# Designing a minibinder for an Aerococcus SIS domain-containing protein

The target is an SIS domain-containing protein from Aerococcus.

Target sequence: MLKYLNSFFDEYKEALDSVEREKVNNLYKLLKYARSNNKNIFIMGNGGSASNAGHWVCDFNKGSSYKNSLRFRMIALSDNLATCSAIANDFDYRYVFSEQLKNLFNEGDIVIGLSVSGNSENIVEGLKYAKSHYGKTFSLIGGYNGKMKNYSDDYLVISSKNYGIVEDIHMNIGHLLSQYFKIENENEIDE

Starting binder sequence: SLVDALVSPDAFRDVRREGRALGKAAIQEAEDAGADLTESDKMDIMVAQFNVALSQVYEREFLN

In silico complex, binder last:
Amino acid sequence: MLKYLNSFFDEYKEALDSVEREKVNNLYKLLKYARSNNKNIFIMGNGGSASNAGHWVCDFNKGSSYKNSLRFRMIALSDNLATCSAIANDFDYRYVFSEQLKNLFNEGDIVIGLSVSGNSENIVEGLKYAKSHYGKTFSLIGGYNGKMKNYSDDYLVISSKNYGIVEDIHMNIGHLLSQYFKIENENEIDE
Amino acid sequence: SLVDALVSPDAFRDVRREGRALGKAAIQEAEDAGADLTESDKMDIMVAQFNVALSQVYEREFLN
């Protein structure tokens, strides 16, 4: 166990050090634009990344708010079990996100993909729909060479193949960005 | 970065306009050449041409 802990935490530190600060700053610019222009932000993920997508919604829509500050319109497409299961059952699991975008998406809206593999077909279909309909796309991915980046205007790579570590760092990016927006809101309103 | 063109209202308007025109022309050219494009094929073409437009607008409006 102790040898495993050392190895796990060393990998975690290396993965965290791999985060390109300019990619986080680009994601910040997209989120700030969306909030200022009343654009929807759709976020997609599977498994642990579906949980991250829902947690991002909580952090941004509620957690970043302060008094009369501008609000995010973040929507996790992985959150509605009834909708996801109906699309998967009646059509194909590939379309569980893109079919929901057909109902909700407007030109200039933002779509964010969360995937360790960077290759999940349902996220790829969602990103492809957004890009082909004049949306803005960003992906957070892991240390694999997946095709999500080909449908993303920009993307952030976490250089690890450990699903747990990559998912943790993706959530940490959500935490740090939502906290930064709250700090900005506090400074602007209280000062 | 390319994101600067995405968050600029004037630049993004140019990206949409130019990307739409390039995409429609590429689809029409493929169909004229006898291709039987699915909706998925058309979306892939639109994505590719949107990326071309984004790069061209970024270079023109944000680089020397």
């Amino acid at each position: 166990m102790l040898k495993y802990l050392n190895s796990f935490f060393d990998e975690y530190k290396e993965a965290l050090d791999s985060v390109e600060r300019e990619k986080v700053n680009n994601l910040y610019k997209l989120l700030k634009y969306a909030r200022s222009n009343n654009k929807n932000i759709f976020i997609m993920g599977n498994g642990g990344s579906a949980s991250n997508a829902g947690h991002w919604v909580c952090d941004f829509n509620k957690g970043s708010s302060y008094k009369n500050s501008l609000r995010f319109r973040m929507i996790a497409l992985s959150d509605n079990l009834a909708t996801c299961s109906a699309i998967a059952n009646d059509f194909d699991y590939r379309y569980v996100f893109s079919e929901q975008l057909k109902n909700l998406f407007n030109e200039g809206d933002i779509v964010i993909g969360l995937s360790v593999s960077g290759n999940s077909e349902n996220i790829v279909e969602g990103l492809k729909y957004a890009k082909s309909h004049y949306g803005k796309t960003f992906s957070l991915i892991g240390g694999y060479n997946g095709k999500m980046k080909n449908y993303s205007d920009d993307y952030l790579v976490i250089s690890s193949k450990n699903y747990g570590i990559v998912e943790d760092i993706h959530m940490n990016i959500g935490h740090l960005l939502s906290q930064y927006f709250k700090i900005e809101n506090e400074n602007e309103i209280d000062e | 970065s390319l994101v600067d063109a995405l968050v600029s209202p004037d630049a993004f308007r140019d990206v949409r306009r130019e990307g739409r025109a390039l995409g429609k022309a590429a689809i029409q050219e493929a169909e004229d050449a006898g291709a039987d494009l699915t909706e998925s094929d058309k979306m892939d073409i639109m994505v590719a041409q949107f990326n071309v437009a984004l790069s061209q607008v970024y270079e023109r409006e944000f680089l020397n």

All structures and changes in binding described here are computed predictions, not laboratory measurements.

## S40T

The starting design is the first incumbent, meaning the best design so far. Its S40, in helix 3, hydrogen-bonds to the target's K128. Is the S40T variant predicted to hold on to the target more tightly?

Seemingly not; its grip loosens. T40 only grazes K128, and the binder also loses its links from R20, M43 and D44 to the target's E107, Y129 and Y151, respectively. Threonine's extra methyl group may misalign the hydroxyl and nudge the helix.

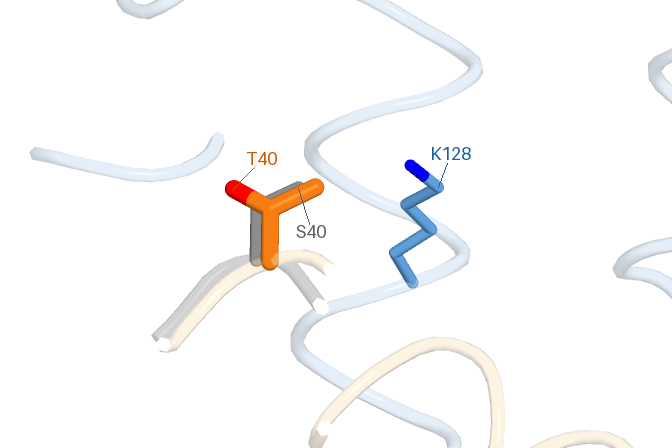
S40T beside the target's K128, with the old side chain gray, the new one orange and target residues blue. The close-ups each come from a single predicted structure, whose polar contacts are dashed; the description keeps to bonds found in a majority of the models.

## V3I and L54K

The binder's V3, in helix 1, rests against the target's N26, L30 and D154, while L54 in helix 3 just brushes the target's D153. If V3I and L54K were made, would you expect a stronger or weaker binder?

Much weaker, by prediction, with no reliable placement on the target. Lysine could in principle pair with D153, but replacing leucine may cost the binder internal packing. This variant cannot separate the two mutations.

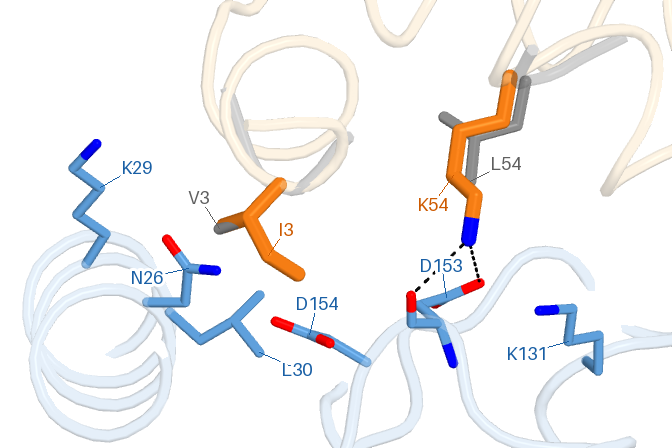
V3I and L54K, with target residues including N26, L30, D153 and D154.

## V7F and N51E

In helix 1, the binder's V7 lies against the target's L30 and Y33; in helix 3, its N51 hydrogen-bonds to the target's K131. Will V7F and N51E let the binder engage the target more strongly?

No, far less strongly in the prediction, which finds no convincing bound arrangement. Phenylalanine may be too bulky for valine's place, though the new charge at position 51 could also contribute.

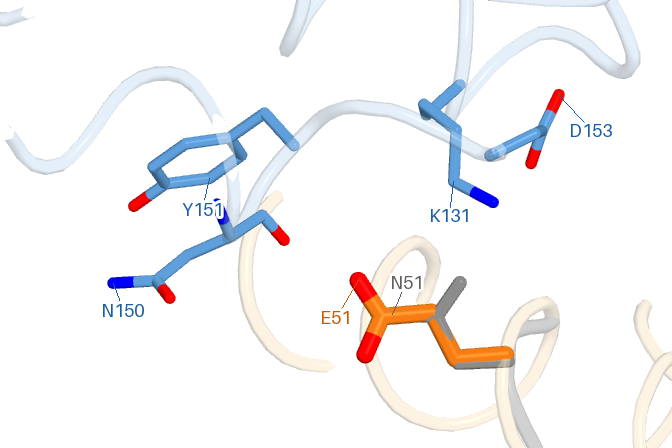
N51E overlaid on the incumbent's pose, near the target's K131, N150, Y151 and D153.

## V3L

V3L lengthens the binder side chain that touches the target's N26, L30 and D154. How would you characterise the binding outcome?

Binding is predicted to be impaired. L3 keeps only N26, and the binder's S1 loses its hydrogen bond to that same residue. Valine branches right beside the backbone and leucine one carbon further out, a shape that seems to suit this spot less well.

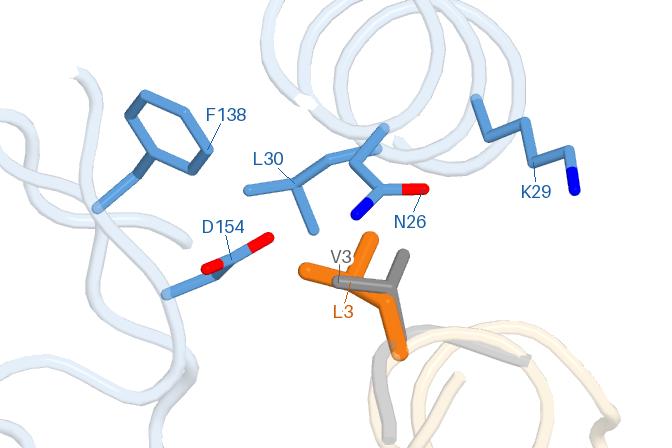
V3L with target residues including N26, L30 and D154.

## L6M

The binder's L6, in helix 1, nestles against the target's L30, K136 and D153 and makes a backbone hydrogen bond to K136. Does the L6M variant hold on more tightly?

Seemingly not; its predicted grip stays similar, and the incumbent stands. M6 keeps K136 and D153 but gives up L30 and the hydrogen bond. Other losses include the salt bridge from the binder's R20 to the target's E107, while the binder's R16 now leans on E107 and its N51 hydrogen-bonds to the target backbone at N150. The gains and losses appear to cancel.

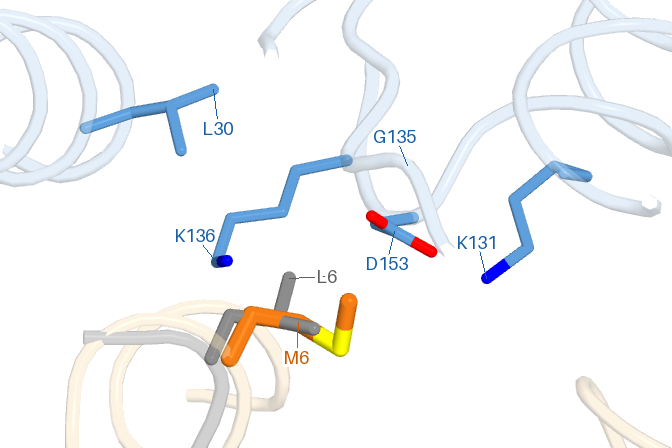
L6M with target residues including L30, K136 and D153.

## S1Q and V47Q

S1, at the binder's tip, hydrogen-bonds to the target's N26, and V47 in helix 3 sits against the target's K131, S132 and Y151. Would S1Q with V47Q make a stronger or weaker binder?

The prediction is far weaker, with no dependable model of the complex. Putting a longer, polar side chain into V47's snug position is a plausible cause, but neither mutation is tested alone.

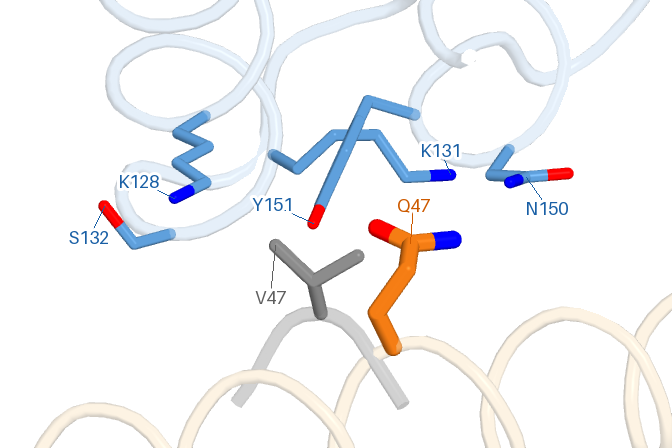
V47Q with target residues including K131, S132 and Y151.

## N51E

The binder's N51 offers a neutral hydrogen-bonding partner to the target's K131. Will N51E, by itself, let the binder engage more strongly?

No, less strongly, according to the model. E51 lies along K131 and forms a salt bridge with it, but the binder's D44 loses its hydrogen bond to the target's Y151. An exposed salt bridge often gains little, and the target's nearby D153 may repel glutamate. The setback is smaller than with V7F included, suggesting that phenylalanine added to that earlier loss.

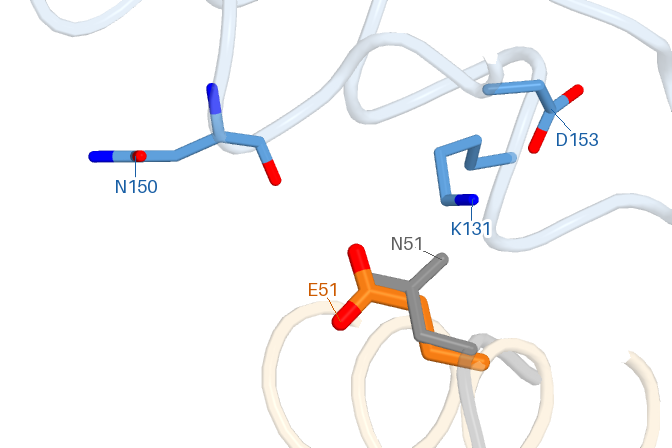
N51E near the target's K131, N150 and D153.

## D44E and M46R

Both positions lie in the binder's helix 3. D44 touches and forms a salt bridge with the target's K128 and hydrogen-bonds to Y151; M46 rests on the target's S132 and Y134. How would you characterise the outcome of D44E with M46R?

Predicted binding improves, and this variant becomes the incumbent. E44 keeps aspartate's interactions and also packs against Y151, probably thanks to its longer reach. R46 leaves Y134 but stays on S132 and hydrogen-bonds to its backbone. Elsewhere, the binder's V7 picks up the target's K29, while its R20 loses a hydrogen bond to Y134. Either mutation, or both, could account for the gain.

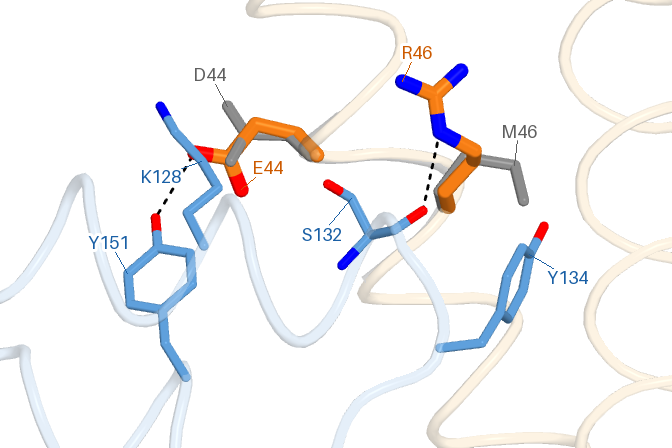
D44E and M46R with the target's K128, S132, Y134 and Y151.

## L6F and F12Y

The binder's L6 contacts the target's L30, K136 and D153, and F12 in helix 2 lies against the target's G108 and K136. Does a variant with L6F and F12Y hold on more tightly?

Seemingly not; its predicted grip loosens sharply, and no trustworthy pose emerges. Both mutations add bulk around K136, so crowding is a reasonable guess, though their separate effects are unknown.

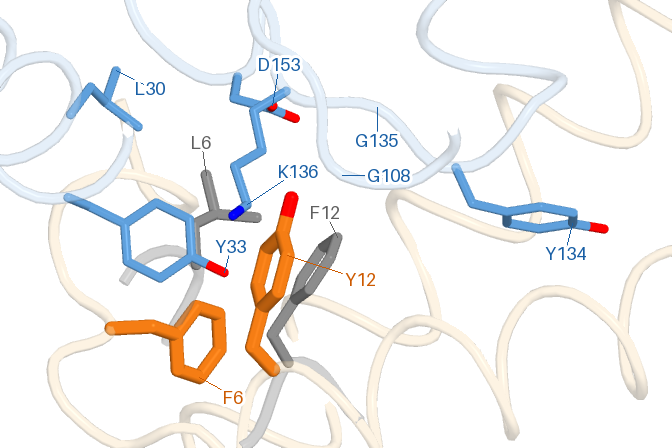
L6F and F12Y overlaid on the incumbent's pose, with target residues including L30, G108, K136 and D153.

## V3N and V7R

The binder's V3 and V7 flank the target's L30, with V3 also touching N26 and D154, and V7 touching K29 and Y33. Would V3N with V7R give a stronger or weaker binder?

A much weaker one is predicted, and its position on the target is uncertain. Together the mutations probably strip L30 of hydrophobic cover, and arginine would bring a positive charge close to K29.

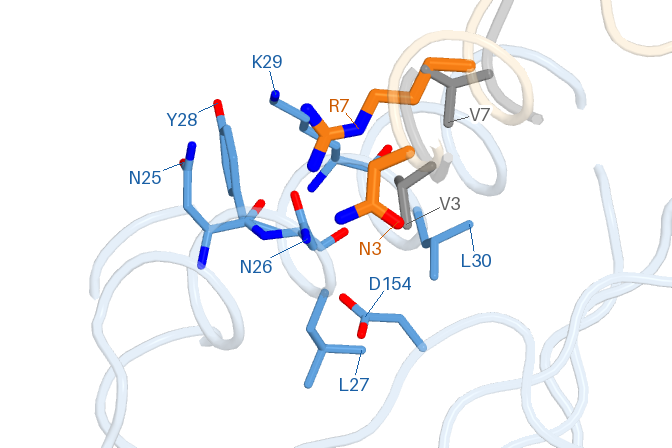
V3N and V7R overlaid on the incumbent's pose, with target residues including N26, K29, L30 and D154.

## R46P

In the binder's helix 3, R46 touches the target's S132 and hydrogen-bonds to its backbone. Will R46P let the binder engage more strongly?

No, far less strongly by prediction, with no credible docked structure. Proline cannot supply arginine's hydrogen bond and lacks the backbone NH that a helix needs, so it likely distorts a helix carrying much of the interface.

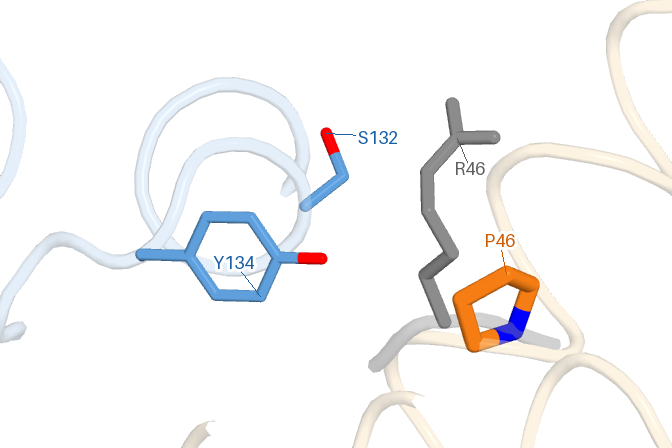
R46P beside the target's S132 and Y134.

## V3I

V3I on its own adds one carbon to the binder residue that meets the target's N26, L30 and D154. How would you characterise the binding outcome?

Predicted binding is essentially unchanged, so valine stays. I3 keeps all three partners and adds the target's D153, but the binder's L6 slips off L30 and its V7 off K29. Isoleucine branches beside the backbone as valine does, which may be why it is tolerated better than leucine. This also casts suspicion on L54K in the earlier pairing, although the incumbent has since changed.

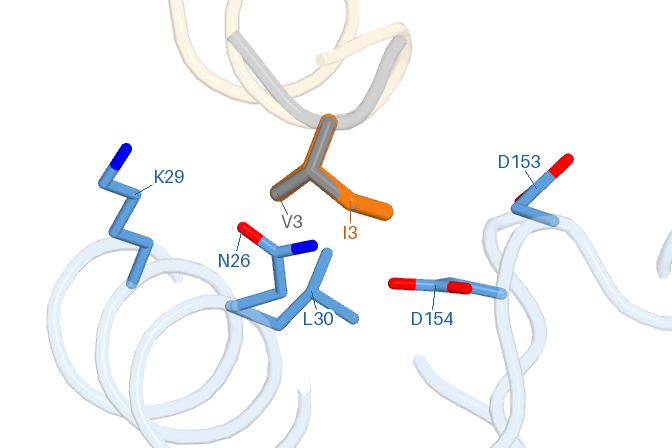
V3I with target residues including N26, L30, D153 and D154.

## E44M and F50I

In helix 3, the binder's E44 packs against the target's K128 and Y151, with a salt bridge to the first and a hydrogen bond to the second. Its F50 lies on the target's Y134. Does a variant with E44M and F50I hold on more tightly?

Seemingly not; its predicted grip is far looser, and no bound pose can be trusted. Methionine cannot reproduce glutamate's polar interactions, and isoleucine removes an aromatic partner for Y134. Either loss could be responsible.

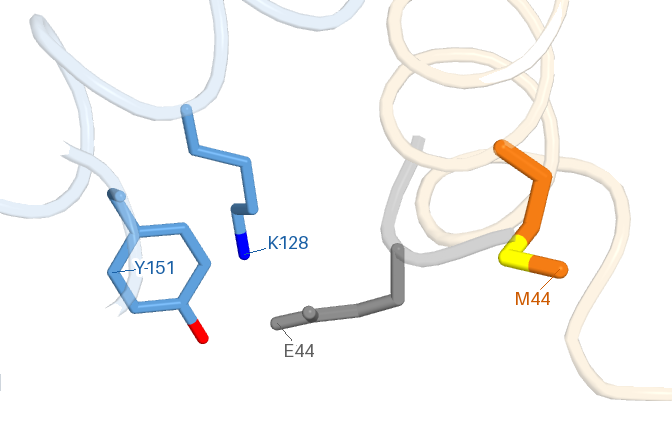
E44M overlaid on the incumbent's pose, beside the target's K128 and Y151.

## V7T

The binder's V7 sits against the target's K29, L30 and Y33. If V7T were made, would you expect a stronger or weaker binder?

Weaker, the model suggests. T7 keeps the same partners, and the binder's V3 even gains K29, so the contacts alone do not explain the decline. Threonine has nearly valine's shape, but its hydroxyl may be costly to bury against a hydrophobic patch.

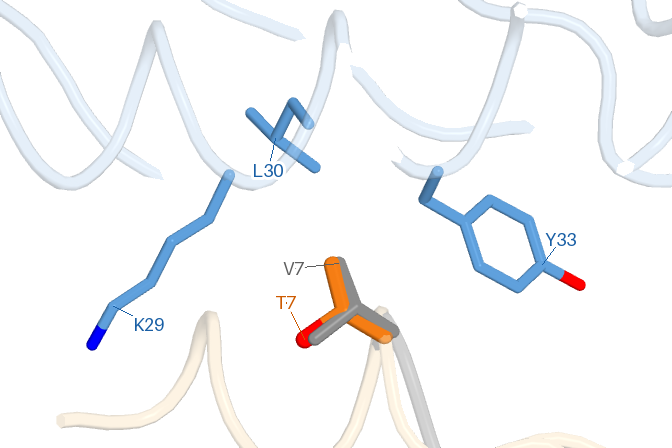
V7T with the target's K29, L30 and Y33.

## G19A

The binder's G19, in helix 2, makes only glancing contact with the target's Y134. Will G19A let the binder engage more strongly?

Yes, more strongly in the prediction, and this variant becomes the incumbent. A19 packs against Y134, apparently filling a small gap with its methyl group. Alanine also favors a helix more than glycine does, which may steady the neighboring contacts.

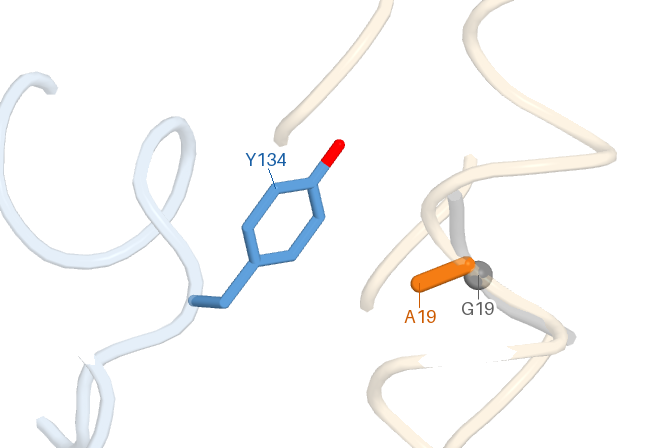
G19A beside the target's Y134.

## What the predictions favor

The best design carries G19A, D44E and M46R. It is predicted to bind far better than the starting design, with a confidently modelled interface.

Final binder sequence: SLVDALVSPDAFRDVRREARALGKAAIQEAEDAGADLTESDKMEIRVAQFNVALSQVYEREFLN

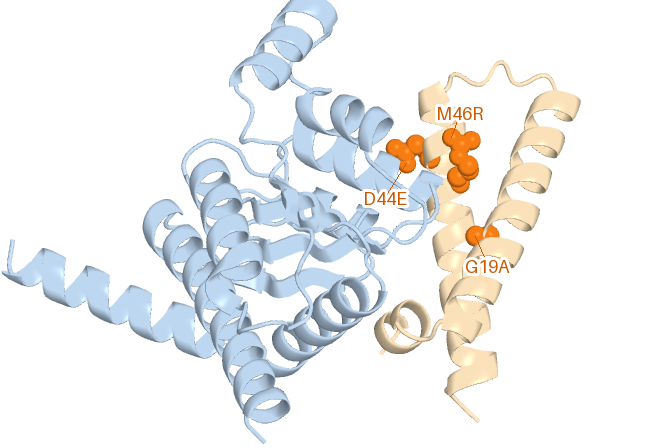
The whole final complex, with the target pale blue, the binder pale orange and the side chains that differ from the start as orange spheres.

Around the target's L30, the predictions favor modestly sized hydrophobic side chains on binder helix 1: valine or isoleucine at position 3, leucine or methionine at 6, and valine at 7. The binder's S1 and D4 add polar links to the target's N26 and K29.

The target's Y134 is best served by the binder's small A19, with R16, R20 and F50 around it. Those arginines also form salt bridges with the target's E107, while the binder's F12 covers G108 and K136.

On binder helix 3, the favored pattern is hydrophobic M43 and V47 against the target's K128 and S132, E44 reaching K128 and Y151, R46 bonding to the S132 backbone, and neutral N51 facing K131. The support for E44 and R46 applies to them as a pair.

The predictions argue against proline within helix 3, threonine at binder position 40 or 7, leucine at 3 and glutamate at 51. More tentatively, since the evidence comes from paired mutations, they discourage bulky or polar replacements for the hydrophobic residues that carry the interface.